Mutating a nanobody against UPF0336 protein Ndas_5102

The target was the bacterial UPF0336 protein Ndas_5102: MAINPDYLGREYPAPEAYEVTRGKIREFAEAVNDPNPVYTDQASARAAGHPDVVAPPTFPVILGMAGSAQAIADPDLGLDFSRVVHGDQSFRYSRPLHAGDVLSSVTRITAIRALGGNELITLETAAHDADGEHVVTATMMLVARGGEA

The starting nanobody, numbered sequentially along its chain, was: QVQLVESGGGLVQAGGSLRLSCAASGFTFSRYSMAWFRRAPGKEREFVAAIAALVDITFYTDSVKGRFTISRDHAKNTVSLQMNSLRPEDTAVYYCAAKKLFFDLFRPEGQDYWGQGTRVTVSA

A model of the two together, with the target as the first chain:
Amino acid sequence: MAINPDYLGREYPAPEAYEVTRGKIREFAEAVNDPNPVYTDQASARAAGHPDVVAPPTFPVILGMAGSAQAIADPDLGLDFSRVVHGDQSFRYSRPLHAGDVLSSVTRITAIRALGGNELITLETAAHDADGEHVVTATMMLVARGGEA
Amino acid sequence: QVQLVESGGGLVQAGGSLRLSCAASGFTFSRYSMAWFRRAPGKEREFVAAIAALVDITFYTDSVKGRFTISRDHAKNTVSLQMNSLRPEDTAVYYCAAKKLFFDLFRPEGQDYWGQGTRVTVSA
Repeated sequence: MAINPDYLGREYPAPEAYEVTRGKIREFAEAVNDPNPVYTDQASARAAGHPDVVAPPTFPVILGMAGSAQAIADPDLGLDFSRVVHGDQSFRYSRPLHAGDVLSSVTRITAIRALGGNELITLETAAHDADGEHVVTATMMLVARGGEA
Repeated sequence: QVQLVESGGGLVQAGGSLRLSCAASGFTFSRYSMAWFRRAPGKEREFVAAIAALVDITFYTDSVKGRFTISRDHAKNTVSLQMNSLRPEDTAVYYCAAKKLFFDLFRPEGQDYWGQGTRVTVSA
């Protein structure tokens, strides 16, 4: 079933700000098997040019997943969840995430298209710090698989 | 060796409730998204619910939203599915599944590990 293109540009603000903590950074780095000491050791992070421990580059997936859950739950989109998969994600940084950042984010539908019997929704989750400065945008594709009853 | 062991299935009248449980061992529980899938007779496995690794974000297929609740207990390495307001169409074998991190959570092909399943029968 085709997704209504009138929903292009629809926004889903996160209900609460997200605080990036040293504990979550460590937990994430361990889960992805990335032992880089910049995630856990302040001296190592400073030697690499960061003011504090830094989040792994894929860390904003946490925000993108929350935004995708808002879109999937939106009854106006009418997504058939049995046919939806998360596609690959990408990240565009204005600066690295560090422990102590408090992020406000908004997820937006930026593309709706059909390809090869599938329907593709692109979601962008833009995160800003407490000063209102852009930090990172996570882009995620939701793929509604076509075809089978 | 990885094990996912489901329990709590059984026979229940329509409108009733069941709570399924899945005990997980052999992997670092916090690194895995946990999910429930089900297979009705003559059908393929379908996604029911998931709870994502590292965050408590949950996902539900439309036919169970508002009736089923997935939860996890990190101290006991268990994931549970509370099933309320059961309908005959919920009759299926229910499978616990695990997927490292977040990607490809809703397809059976995306899962790394499977339990053997527990049967739920909902009579009219």

Every structure, and every verdict on whether binding rose, fell or held steady, was computed rather than measured.

The first mutant combined V55L in CDR2 with F106S in CDR3. Val55 had rested against the target's Ile62, and Phe106 against its Phe81 and His86. The pair was predicted to boost binding greatly and was kept. Leu55 also reached target Met65, while Ser106 lay against target Phe81 and Ser82, hydrogen-bonding to the Phe81 backbone. A small polar residue may have suited that backbone better than a ring, though neither mutation was tested alone.

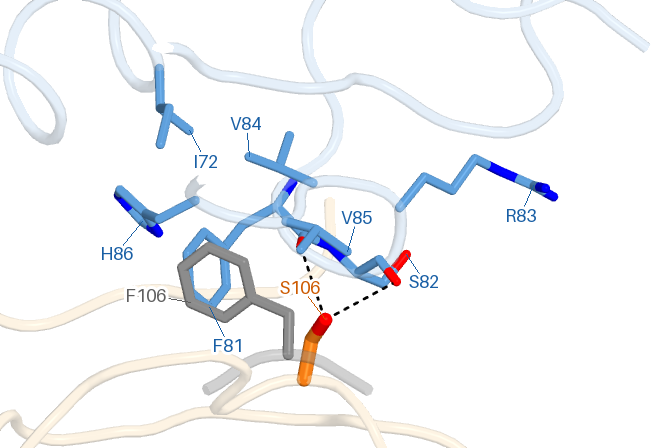
F106S near target Phe81, Ser82 and His86, with the old side chain gray, the new one orange and target residues blue. Only one of the repeated predictions is pictured each time, with dashes for its possible hydrogen bonds; some don't hold up in repeat predictions, and the text doesn't count them.

Next came R31Y, L54N, F59M and R107Q. Arg31 had formed a salt bridge with target Glu30, and Leu54 had covered target Glu27, Phe28 and Ala31. Phe59 had touched target Ala69 and Phe81, and Arg107 had sat near target Arg145. This mutant was far less likely to bind, by the model, and was dropped. It could not be placed reliably on the target, so no contacts explained the result.

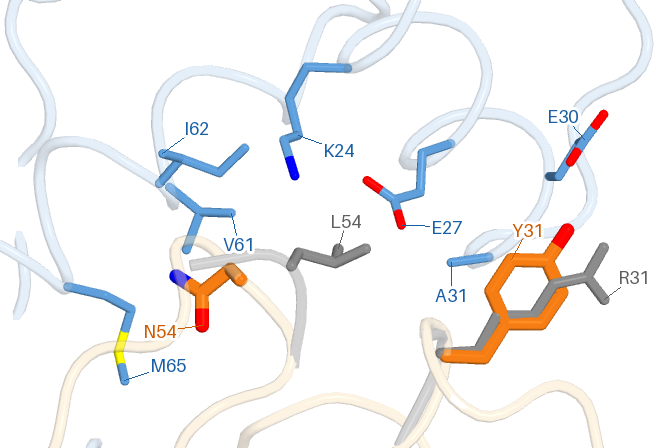
L54N and R31Y, laid onto the earlier design's pose, near target Lys24, Glu27, Glu30 and Ala31.

R31S alone then shortened the CDR1 arginine that touched the target's Glu30 and Ala31. The mutation was predicted to be advantageous and was carried forward. Ser31 retained only the Ala31 contact. The salt bridge was apparently dispensable, as exposed ones often are, although the contacts did not explain the gain.

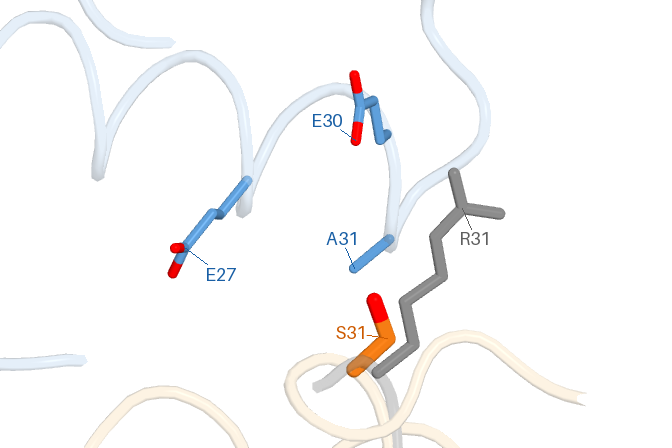
R31S beside target Glu27, Glu30 and Ala31.

Next door, S30H enlarged a serine that only grazed target Glu27. The score was about level with the best design so far, so the serine stayed. His30 made fuller contact with Glu27, which seemed to add little.

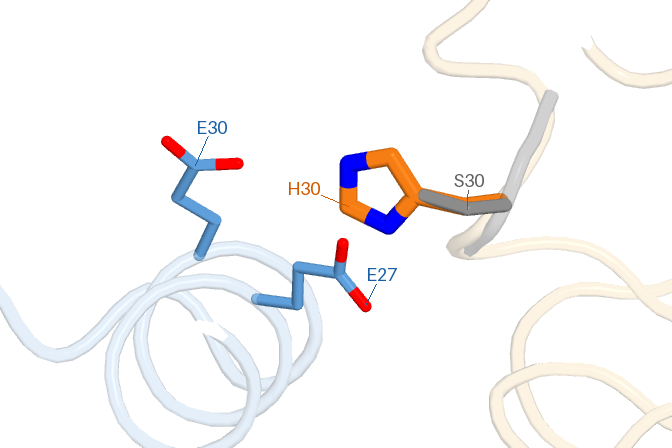
S30H beside target Glu27 and Glu30.

S30H returned alongside L55V, R107Q and D112E. Ser30 had brushed target Glu27, Leu55 had touched target Ile62, Arg107 had pressed against target Arg145, and Asp112 had lacked a steady partner. Superior by the score, this mutant became the best design so far. His30 and Val55 met the same partners as their predecessors, and Glu112 still had none. Gln107 touched target Val85 and hydrogen-bonded to Arg145, and other CDR3 residues gained contacts with the target's Val32, Val85 and Met140. Replacing repulsion between two positive charges with a hydrogen bond was a plausible cause, but R107Q was never isolated.

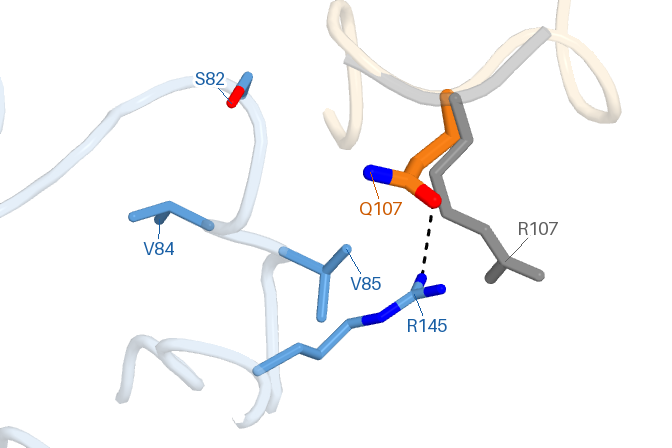
R107Q near target Val85 and Arg145.

Another mutant carried S31V, L54I, F102E and F103R. Ser31 had touched target Ala31, and Leu54 target Glu27 and Phe28. Both phenylalanines had lain on the target's Val61 and Met65, with Phe103 extending to its His86, Gln89 and Met140. The set was predicted to be severely damaging and was discarded. Val31 shifted to Glu27, Ile54 lost Phe28, Glu102 kept only Met65, and Arg103 hydrogen-bonded to the target backbone at His86 and Gly87. Putting charges on a largely hydrophobic patch probably hurt, though all four mutations could have contributed.

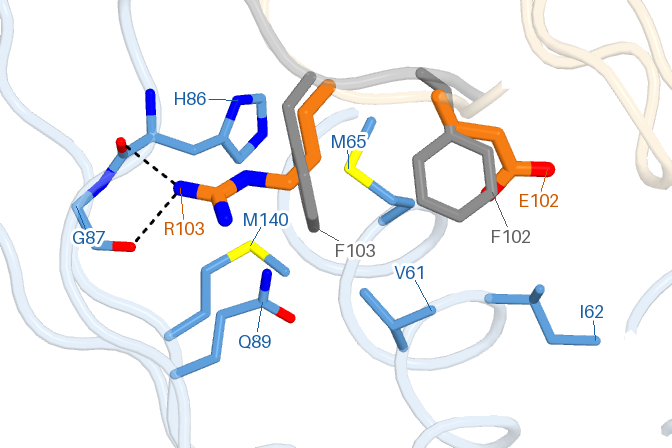
F103R and F102E near target Val61, Met65, His86 and Gly87.

K100W put tryptophan in place of a CDR3 lysine that leaned on target Ala31. It was predicted to diminish binding sharply and was rejected. Trp100 hydrogen-bonded to the Ala31 backbone, but the binder's Leu101 lost target Val32. The bulky ring may have disturbed how the loop sat.

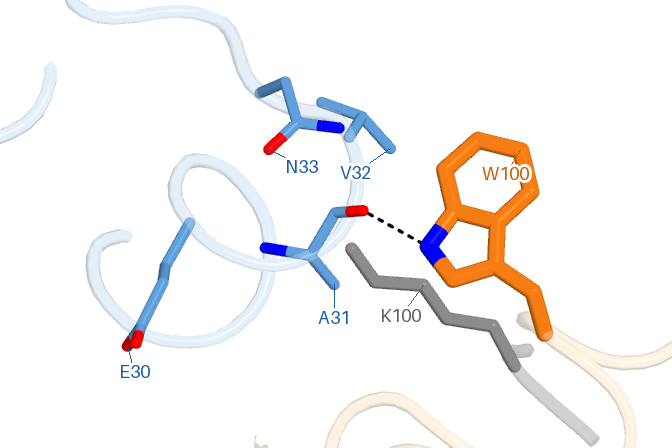
K100W near target Ala31, Val32 and Asn33.

With L105I, a CDR3 leucine resting on target Phe81 became its isomer. The mutation was predicted to be tolerated, with no clear gain, and was not adopted. Ile105 still met Phe81, although the binder's Ser106 lost its hydrogen bond to the backbone of target Ser82. Either hydrophobic shape seemed adequate.

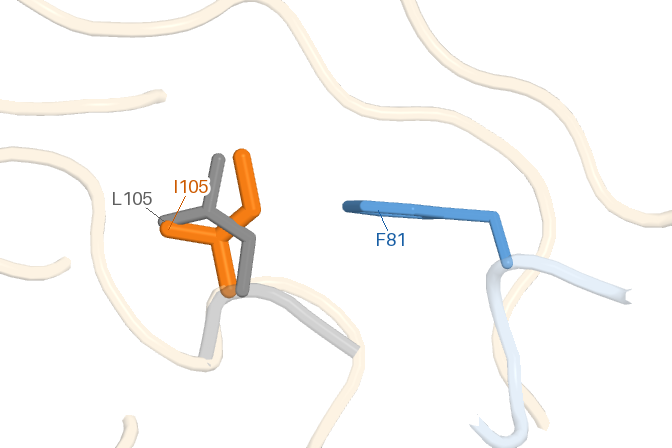
L105I beside target Phe81.

F102Q exchanged the ring lying on the target's Val61 and Met65 for a polar amide. By the model, the mutant was much less likely to bind, and Phe102 stayed. Gln102 held Met65 but lost Val61, and new hydrogen bonds from the binder's Thr28 and Lys100 did not compensate. This single mutation suggested that the patch needed a large hydrophobic partner.

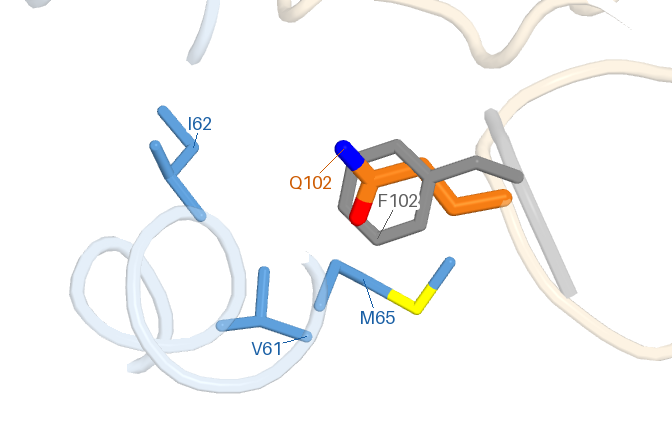
F102Q near target Val61, Ile62 and Met65.

H30Q and F103V were tried together. His30 had touched target Glu27, while Phe103 had spanned the target's Val61, Met65, His86, Gln89 and Met140. The result was inferior by the score and was set aside. Neither new residue held a steady contact. Since position 30 had mattered little earlier, the likelier cause was that valine, although hydrophobic, lacked the ring's reach.

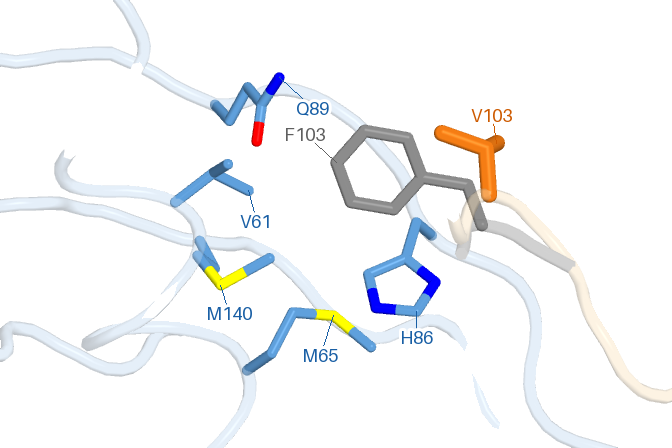
F103V with target Val61, Met65, His86, Gln89 and Met140.

The next mutant combined H30S, I57V, L105I and S106G. His30, Ile57 and Leu105 had touched the target's Glu27, Ala66 and Phe81, respectively, and Ser106 had hydrogen-bonded to its backbone at Phe81 and Ser82. Predicted binding was essentially unchanged, so the best design so far stood. Val57 met target Ala66 and Ala69, Ile105 kept Phe81, and Ser30 and Gly106 only skimmed their partners. Smallness may have mattered more than hydrogen bonding at position 106, unless the other mutations offset a loss.

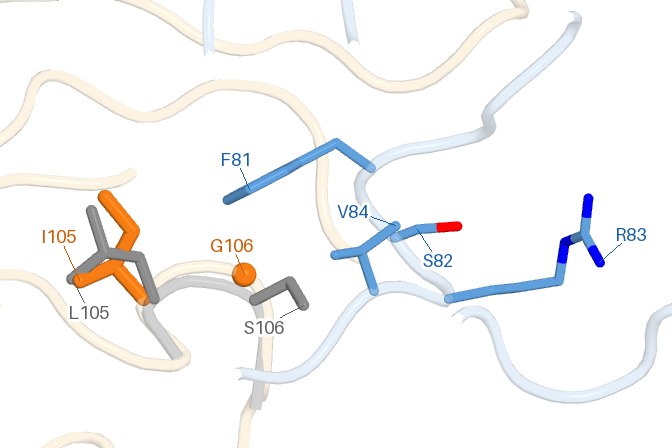
S106G and L105I near target Phe81 and Ser82.

K100F replaced the lysine beside target Ala31 with phenylalanine. This was predicted to be highly damaging, and the lysine was retained. Phe100 still touched Ala31, but the binder's Leu101 lost both that residue and target Val32. As with tryptophan, an aromatic ring here appeared to dislodge its neighbor.

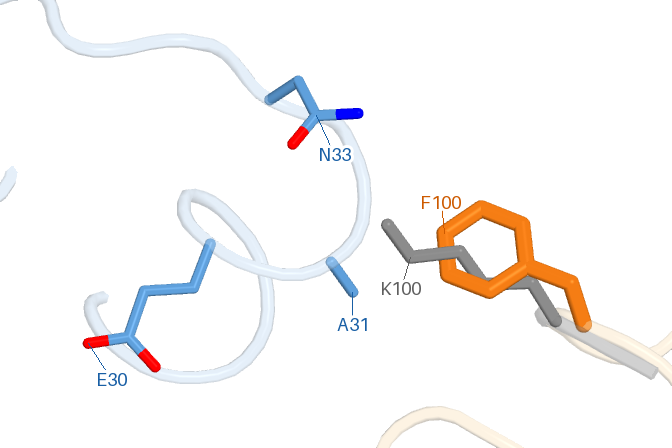
K100F near target Glu30, Ala31 and Asn33.

Then H30N, L54W, K100M and F102V altered all three CDRs. His30 had touched target Glu27, Leu54 target Glu27 and Phe28, Lys100 target Ala31, and Phe102 target Val61 and Met65. The mutant was far inferior by the score and was dropped. No trustworthy bound arrangement emerged, leaving the cause open, although losing the Phe102 ring may have contributed.

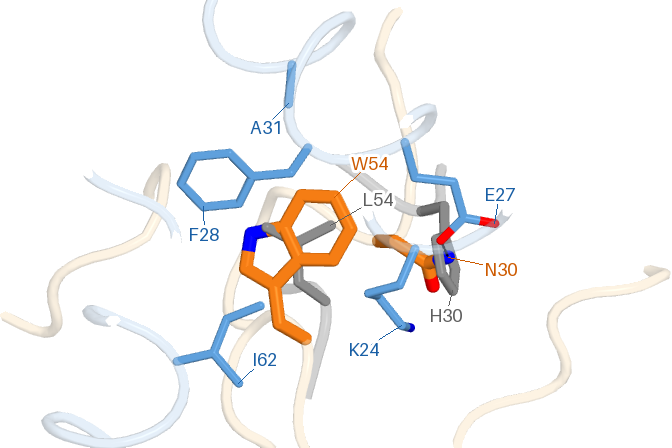
L54W and H30N near target Lys24, Glu27 and Phe28.

L54V was paired with S106K. Leu54 had lain on the target's Glu27 and Phe28, with a backbone hydrogen bond to its Lys24, and Ser106 had nestled against target Phe81 and Ser82. Together the mutations were predicted to diminish binding steeply, and neither was kept. The modelled complex was too uncertain to interpret. Valine might have been too short, or lysine too long for a site that accepted serine and glycine.

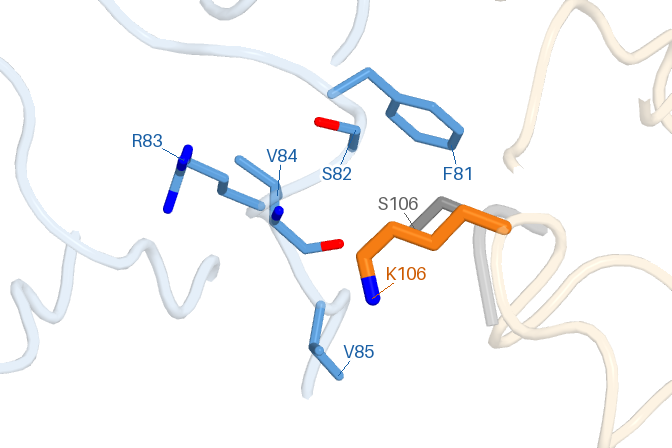
S106K near target Phe81, Ser82 and Arg83.

L54Y and L101Y turned two leucines into tyrosines. Leu54 had contacted the target's Lys24, Glu27 and Phe28, and Leu101 its Ala31 and Val32. Binding became far less likely, by the model, and both leucines stayed. Tyr54 touched Glu27 and Ala31 and hydrogen-bonded to the Glu27 backbone, but lost Lys24 and Phe28, while Tyr101 found no lasting partner. The larger, more polar rings probably fitted this target helix poorly, though their effects could not be separated.

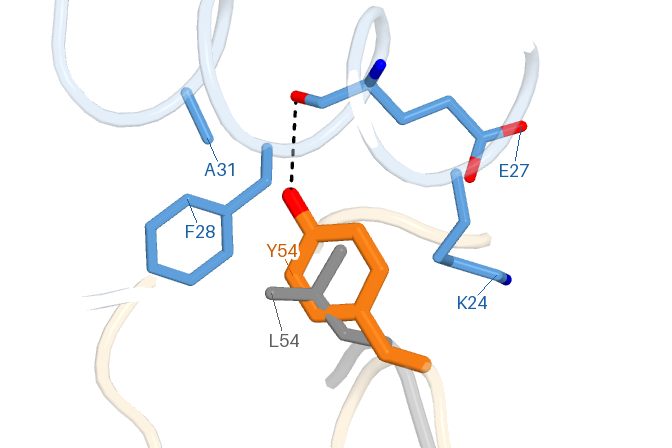
L54Y near target Lys24, Glu27, Phe28 and Ala31.

The best design overall was the fifth mutant, which had a confidently predicted interface and was far superior to the start by the score. With position 55 back to valine, it carried S30H, R31S, F106S, R107Q and D112E: QVQLVESGGGLVQAGGSLRLSCAASGFTFHSYSMAWFRRAPGKEREFVAAIAALVDITFYTDSVKGRFTISRDHAKNTVSLQMNSLRPEDTAVYYCAAKKLFFDLSQPEGQEYWGQGTRVTVSA

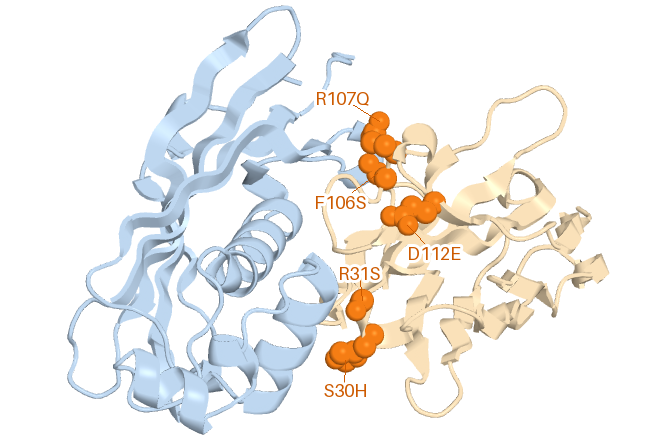
The whole final complex, with the target pale blue, the binder pale orange and side chains that differ from the start as orange spheres.

Taken together, the predictions favored a binder with a hydrophobic center: Phe102 and Phe103 on the target's Val61 and Met65, with Phe103 reaching toward its His86, Gln89 and Met140. They favored leucines at binder positions 54 and 101, against the target helix from Glu27 to Val32, although that evidence came from combined mutations. With the same caveat, they favored a small residue at 106 beside target Phe81 and Ser82, and a neutral hydrogen-bonding one at 107 facing target Arg145. Serine was preferred to arginine at binder position 31, while position 30 accepted serine or histidine, and 105 leucine or isoleucine. The changes to avoid, by the model, were aromatic rings in place of Lys100, a polar substitute for Phe102, and probably a short or charged residue at 103 or a bulky one at 106.